Scientist: The target is a proteinase inhibitor from Bdelloidea: MPTSTTKTCWPELVGKTGDEAVQLIKEESGLSKVHVCGPGSRTTRDIDDERVRVYVDENNQVTTEPSVG

The starting minibinder is: SSGASAAQIANIKDEADFLIDVIEKTDDLALAKKALKILKNKAKILKKISKKAAKKIKKKFKKAKKKVGKELPDEVAEVEAILS

This is the structural model for those sequences.
């Protein structure tokens, strides 16, 4: 059974660039809704199990493990 | 590498708060199960980046646990384990 759609978090991507993280998540999961979220961005309050938010710092480095949600 | 901003902590906590609100309000067990799985992810993050936010989420989750714990025991247990 493929596990790409069952993986819901990427702790190994903390410290990579946002662009690297987005590419890897799209490749592994097949999800299209993978978005970089900057230090000052506001995120919506909703439920979406087909989305991954990638939080980055001012240097475009991932600060928290990306996860579905 | 773990330099989450105060705004990022607040966003992730707000996302977790909303998920708990959904679990408490919905009669749809499939939606509650989905919300619990996403909440697990948010709780894991919060536990690493803000003990204070994780503690607040732990307290808020008690009511949701009481509501859905019989129907979704595995999902509730996973969230509780992270927040403990």
């Amino acid at each position: 059974m493929p596990t790409s759609t069952t993986k819901t978090c990427w702790p190994e991507l903390v410290g990579k660039t946002g662009d690297e993280a987005v590419q890897l998540i799209k490749e592994e999961s097949g999800l299209s809704k993978v978005h970089v979220c900057g230090p000052g961005s506001r995120t919506t309050r909703d439920i979406d199990d087909e989305r991954v938010r990638v939080y980055v710092d001012e240097n475009n480095q991932v600060t928290t493990e990306p996860s579905v949600g | 590498s773990s330099g989450a901003s105060a705004a990022q902590i607040a966003n992730i906590k707000d996302e977790a708060d909303f998920l708990i609100d959904v679990i408490e309000k919905t009669d749809d067990l499939a939606l509650a199960k989905k919300a619990l799985k996403i909440l697990k992810n948010k709780a894991k993050i919060l536990k690493k980046i803000s003990k204070k936010a994780a503690k607040k989420i732990k307290k808020k989750f008690k009511k949701a646990k009481k509501k859905v714990g019989k129907e979704l025991p595995d999902e509730v247990a996973e969230v509780e384990a992270i927040l403990s």

Colleague: Every structure here, and every gain, loss or tie in binding, is computed rather than measured.

Scientist: True or false: with Gly3→Ser/Ile49→Leu, the binder no longer binds as well as the starting design, our template.

Colleague: False; predicted binding is about the same. In the binder's first helix, position 3 only grazes target Thr63 either way. In its second, Leu49 packs less against target Thr64 than isoleucine does, apparently at little cost. The template stays.

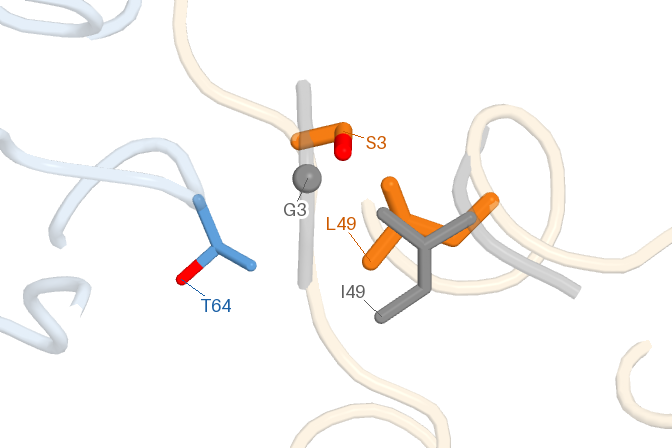
Ile49→Leu/Gly3→Ser and target Thr64, with old side chains gray, new ones orange and target residues blue. In every panel, a dashed line is a polar contact in that particular model; the description keeps to bonds found in a majority of the models.

Scientist: Does Gln8→Asp/Asn11→Asp improve complementarity with the target?

Colleague: No, predicted binding worsens sharply, with no reliable pose. In the template's first helix, Gln8 hydrogen-bonds to target Thr63 and the Val56 backbone, and Asn11 to the target's Ser41 backbone. Aspartate lacks their amide hydrogens, so it may be unable to supply those bonds.

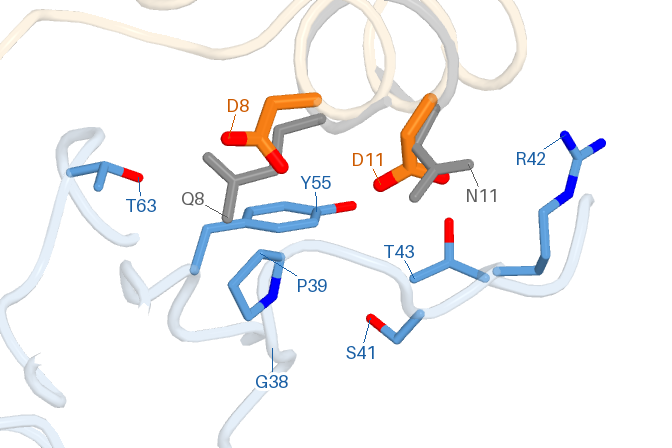
Gln8→Asp/Asn11→Asp overlaid on the template's pose, near target Ser41, Tyr55 and Thr63.

Scientist: Does the Phe18→Leu/Asn41→Glu mutant hold the target more tightly?

Colleague: Seemingly not; its predicted grip loosens greatly, and its placement is uncertain. The template's Phe18 lies against target Arg45 and Asp46, while Asn41, in helix two, hydrogen-bonds to target Thr8 and the Val68 backbone. Losing either the broad ring or the neutral amide could be responsible.

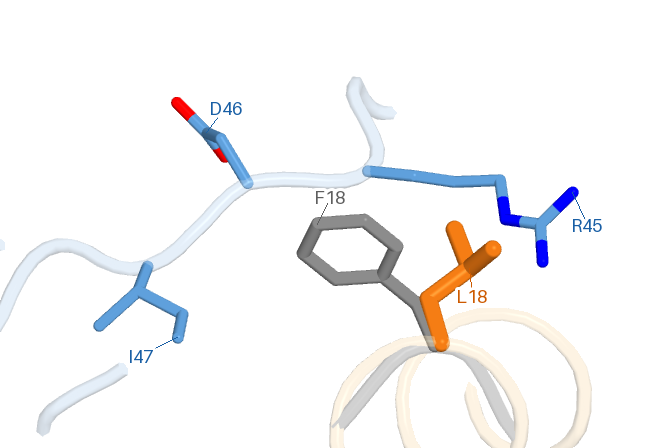
Phe18→Leu overlaid on the template's pose, beside target Arg45, Asp46 and Ile47.

Scientist: True or false: Asp14→Trp/Lys44→Tyr weakens binding.

Colleague: True, predicted binding falls steeply. Trp14 merely brushes target Thr43, so its bulk buys little. Tyr44 packs against target Glu65 but cannot form lysine's salt bridge, and binder Asn11 loses its backbone hydrogen bond. Either loss may contribute.

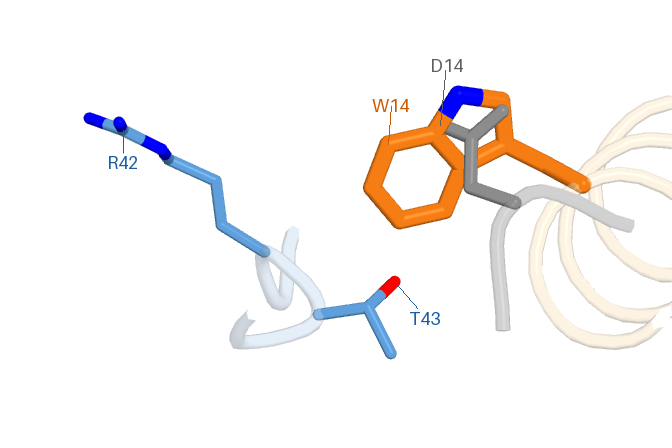
Asp14→Trp near target Arg42 and Thr43.

Scientist: Does Leu31→Lys/Ile82→Val make a better fit?

Colleague: Yes, predicted binding improves, and this becomes the template. The contacts don't readily explain it: Leu31, in helix two, only skims target Ile47, and neither Lys31 nor Val82, in helix four, touches the target steadily. Elsewhere contacts shuffle, with binder Ala7 now meeting target Gly40.

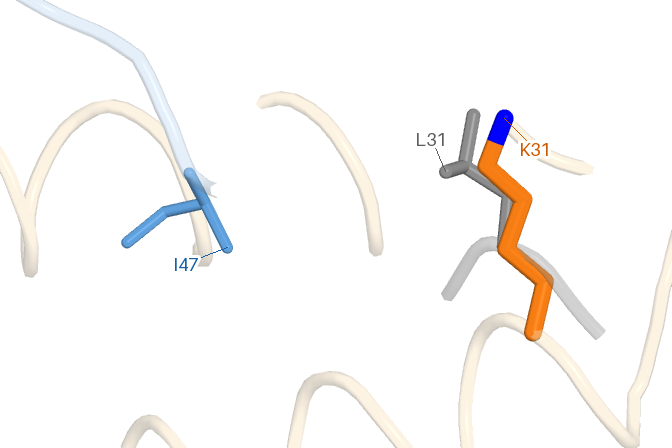
Leu31→Lys beside target Ile47.

Scientist: Does Ala6→Glu/Gln8→Asn tighten the hold?

Colleague: Seemingly not; the modelled hold is much weaker. Asn8 keeps glutamine's contacts with target Tyr55, Val56 and Thr63, and position 6 has no steady contact either way. However, binder Ser5 and Ala7 lose target Pro39 and Gly40, suggesting that the start of the helix shifts.

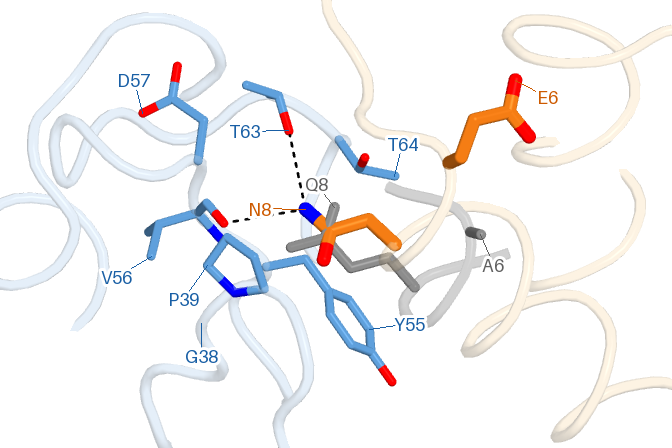
Gln8→Asn/Ala6→Glu near target Pro39, Tyr55, Val56 and Thr63.

Scientist: True or false: with Gln8→Ile/Asn41→Trp, the binder falls behind the template.

Colleague: True, far behind in the predictions. Ile8 still packs on target Tyr55, but its hydrocarbon side chain cannot hydrogen-bond to Val56 or Thr63. Trp41 retains contact with target Thr8 and Cys9, so position 8 is the likelier cause, though binder Lys44 also loses its salt bridge.

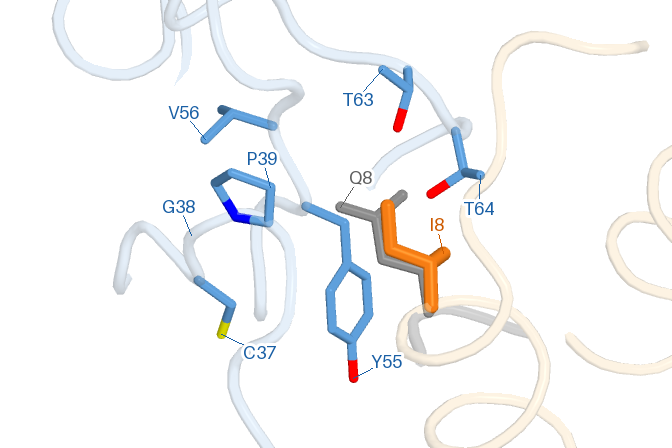
Gln8→Ile beside target Tyr55, Val56 and Thr63.

Scientist: Does Asp17→Ser/Lys44→Ile improve complementarity?

Colleague: No, predicted binding worsens. Ser17 gives up a faint contact with target Arg45, and Ile44 trades the salt bridge to target Glu65 for a glancing touch. That acidic neighbour probably suits a positive side chain better than a hydrophobic one.

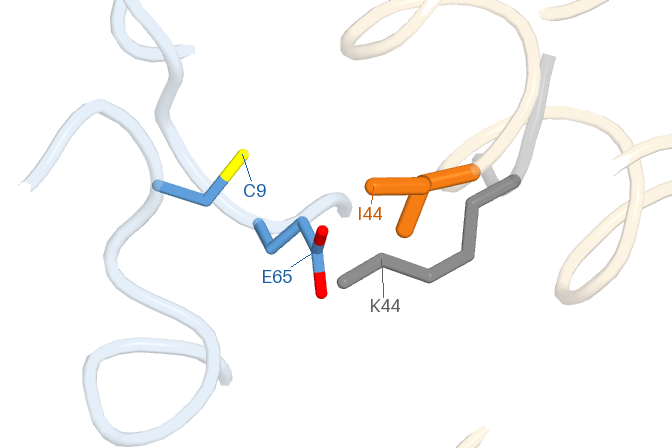
Lys44→Ile near target Cys9 and Glu65.

Scientist: Does the Ser5→Leu/Gln8→Asn mutant hold on more tightly?

Colleague: Seemingly yes; its predicted grip strengthens, making it the new template. Leu5 exchanges serine's hydrogen bond to the target's Pro39 backbone for packing on Thr63. Asn8 preserves both of glutamine's hydrogen bonds, while binder Ala4 and Ala7 settle against target Pro39. Since Asn8 fares poorly alongside Glu6, the accompanying change evidently matters.

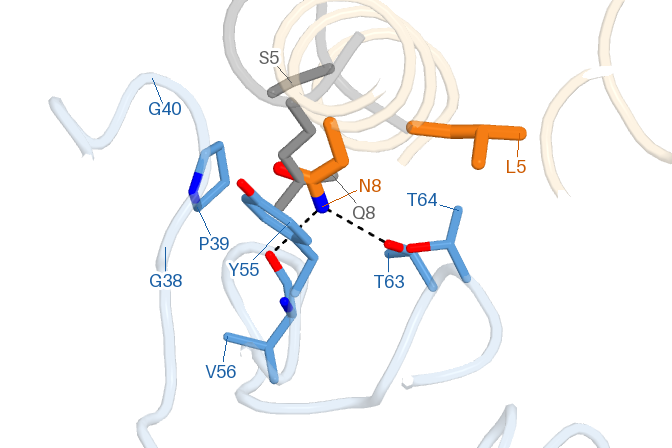
Gln8→Asn/Ser5→Leu near target Pro39, Tyr55, Val56 and Thr63.

Scientist: True or false: Ile12→Met/Lys34→Gln reduces binding.

Colleague: True, it is expected to bind less well. In helix one, branched Ile12 packs against target Tyr55 and Thr64, which flexible methionine only brushes. In helix two, Gln34 gains a hydrogen bond to target Asp49 but removes a positive charge beside it. Either change could hurt.

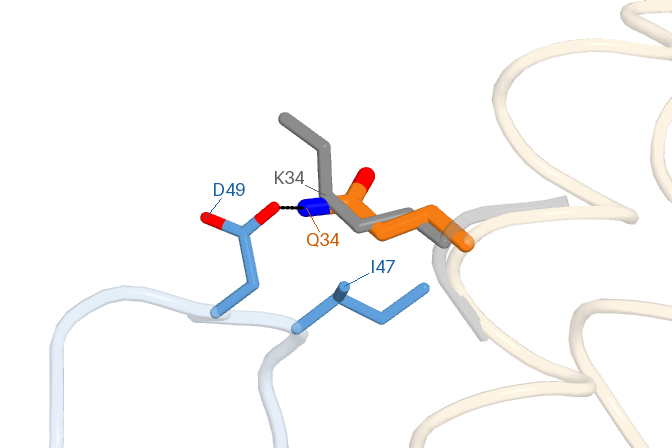
Lys34→Gln beside target Ile47 and Asp49.

Scientist: Does Leu5→Arg/Phe18→Leu suit the target better?

Colleague: No, predicted binding is far poorer, without a dependable pose. Arginine puts a charge where leucine packs on target Thr63, and Leu18 offers target Arg45 no aromatic face. Both mutants carrying Leu18 fare badly, though neither isolates it.

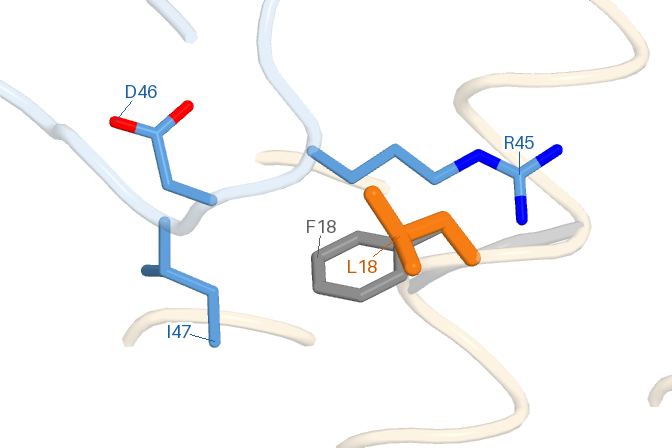
Phe18→Leu overlaid on the template's pose, near target Arg45, Asp46 and Ile47.

Scientist: Does Asn41→Ile/Lys42→His give a firmer grip?

Colleague: Seemingly not; the computed grip drops sharply, and no convincing pose emerges. The template's Asn41 hydrogen-bonds to target Thr8 and Val68, which isoleucine's side chain cannot do. Its Lys42 reaches Ser67 and Gly69 at the target's tail, perhaps too far for histidine.

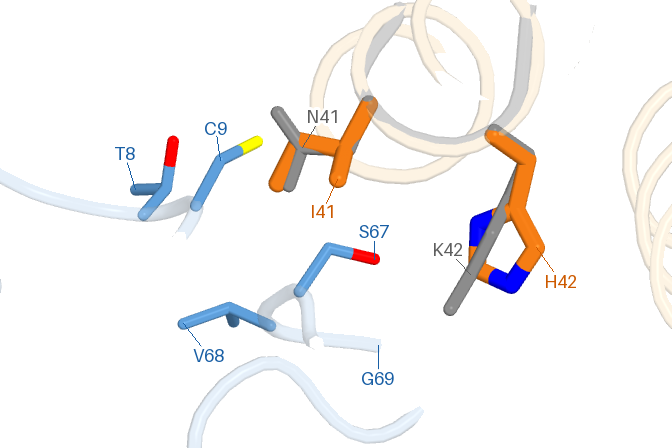
Asn41→Ile/Lys42→His overlaid on the template's pose, near target Thr8, Ser67, Val68 and Gly69.

Scientist: True or false: Asn41→Glu/Ile45→Lys binds less well than the template.

Colleague: True, by a wide predicted margin. Neither new residue keeps steady contact, so Asn41's hydrogen bonds and Ile45's packing on target Glu65 both vanish. Lys45 forms no salt bridge with that glutamate, showing that opposite charges alone guarantee nothing.

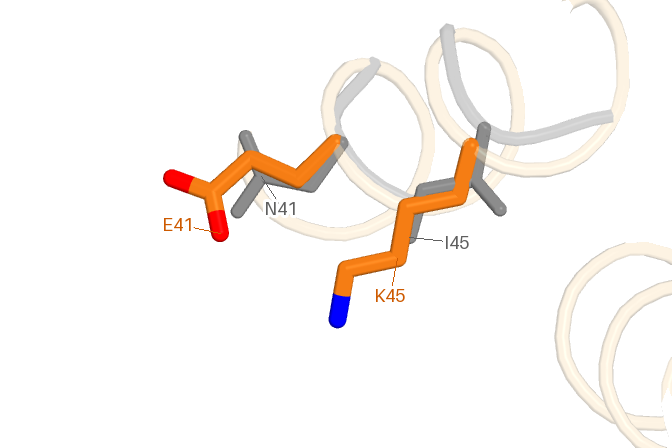
Asn41→Glu/Ile45→Lys with the template overlaid on the mutant's pose, and no target residue near enough to draw.

Scientist: Does Leu5→Tyr/Lys34→Thr improve the fit?

Colleague: No, modelled binding declines. Tyr5 still packs on target Thr63, but binder Ala7 loses target Pro39. Thr34 keeps target Asp49 and lets go of Ile47, plausibly because it lacks lysine's long hydrocarbon stem.

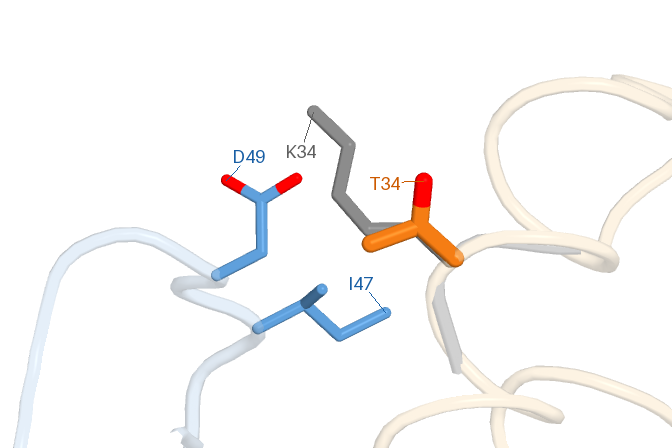
Lys34→Thr near target Ile47 and Asp49.

Scientist: Does the Ala4→Phe/Glu15→Tyr mutant cling more tightly?

Colleague: Seemingly not; predicted binding is far weaker, and the binder docks differently. In the template, small Ala4 fits against target Pro39 and Asp57, while Glu15 forms a salt bridge with target Arg53 and a hydrogen bond with Tyr55. Both new rings land elsewhere, perhaps through crowding at position 4 or the lost charge at 15.

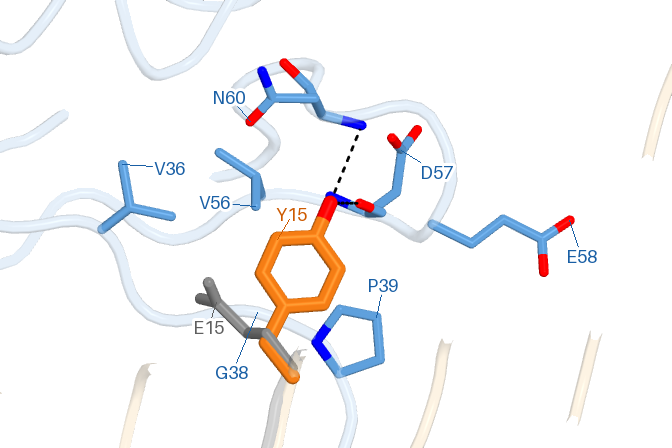
Glu15→Tyr near target Val36, Pro39, Asp57 and Asn60, with the template overlaid on the mutant's pose.

Scientist: True or false: Lys31→Arg/Lys44→Arg costs the binder affinity.

Colleague: False; it is predicted to bind about as well, so the template stays. Both changes preserve a long, positive side chain. Arg31 packs on target Ile47, as Lys31 does in this template, and Arg44 forms a salt bridge with target Glu65, which Lys44 now only grazes. Contacts lost by binder Asn41 may offset that gain.

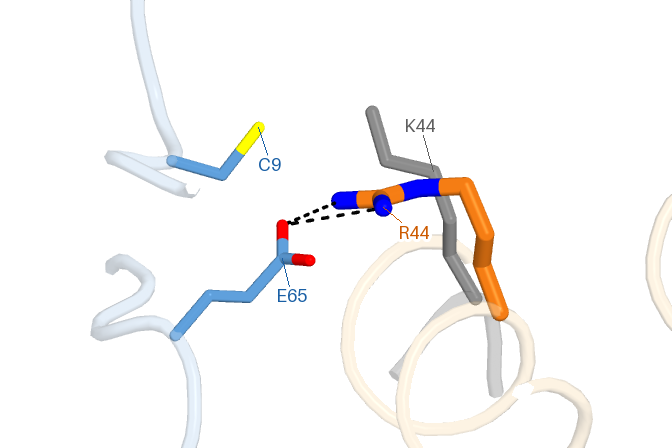
Lys44→Arg beside target Cys9 and Glu65.

Scientist: Does Ile12→Thr/Lys42→Gly improve complementarity?

Colleague: No, computed binding deteriorates greatly. Thr12 loses target Tyr55 and Thr64, Gly42 loses target Ser67 and Gly69, and binder Asn8 drops its bond to target Val56. Both helices thus shed contacts, and glycine may also destabilize the second.

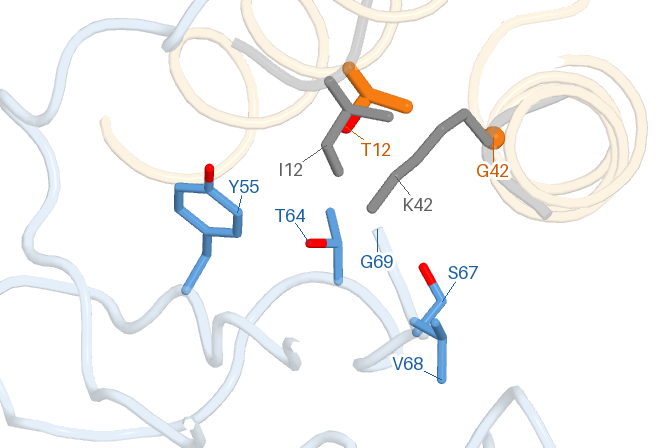
Lys42→Gly/Ile12→Thr near target Tyr55, Thr64, Ser67 and Gly69.

Scientist: Does Lys31→Phe/Lys48→Gln strengthen the hold?

Colleague: Seemingly not; the predicted hold loosens. Phe31 packs on target Ile47, as lysine already does. Further along helix two, neutral Gln48 scarcely reaches target Glu65, and the lost salt bridge is a plausible cause.

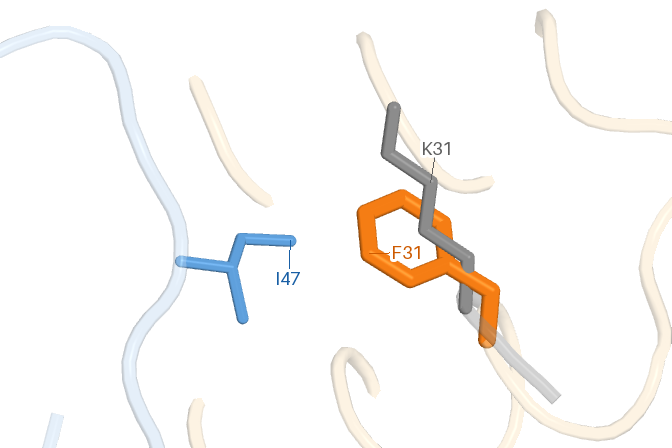
Lys31→Phe beside target Ile47.

Scientist: True or false: with Leu5→Phe/Ile38→Val, binding suffers.

Colleague: True, predicted binding is weaker. Val38, in helix two, keeps isoleucine's contacts with target Asp49 and Gly69, though with one carbon fewer. Phe5 only skims target Thr63, and binder Ala7 loses target Pro39, as it does with Tyr5. A ring may sit awkwardly here.

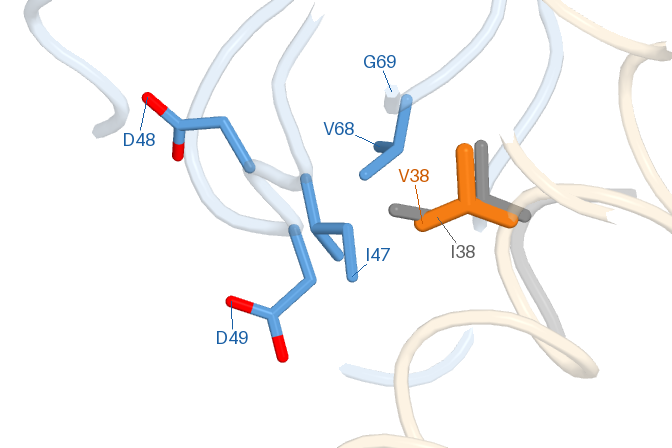
Ile38→Val near target Asp49, Val68 and Gly69.

Scientist: Which design comes out best overall?

Colleague: The one carrying Ser5→Leu/Gln8→Asn/Leu31→Lys/Ile82→Val, with a confidently modelled interface and far better predicted binding than the start: SSGALAANIANIKDEADFLIDVIEKTDDLAKAKKALKILKNKAKILKKISKKAAKKIKKKFKKAKKKVGKELPDEVAEVEAVLS

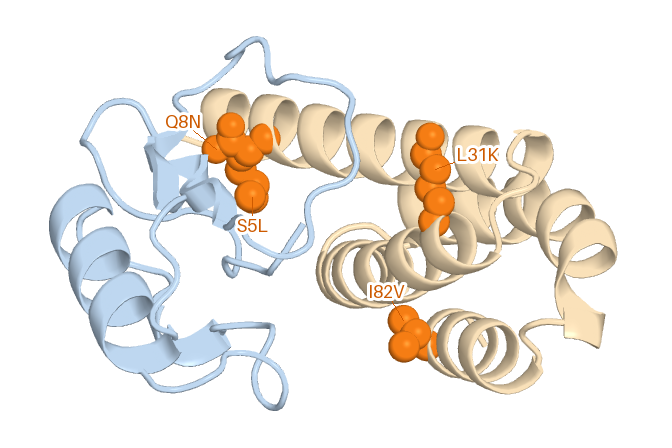
The final complex, with the target pale blue, the binder pale orange and side chains that differ from the start as orange spheres.

Scientist: What does this target want from a binder?

Colleague: The predictions favor two helices sharing the interface. On the first, they favor small Ala4 and Ala7 against target Pro39, Leu5 on Thr63, and amides at binder positions 8 and 11 that hydrogen-bond to the target's backbone. Binder Ile12 packs on target Tyr55, Glu15 pairs with Arg53, and aromatic Phe18 covers Arg45.

On the second, they favor Asn41 and Lys42 holding the target's tail, isoleucines at binder positions 38 and 45 for packing, long side chains at 31 and 34 beside target Ile47, and positive charges at 44 and 48 near target Glu65.

Because the changes come in pairs, individual preferences remain inferences. Still, the predictions argue against acidic or hydrophobic replacements for the amides, rings at binder positions 4 and 5, and removing the charges that pair with the target.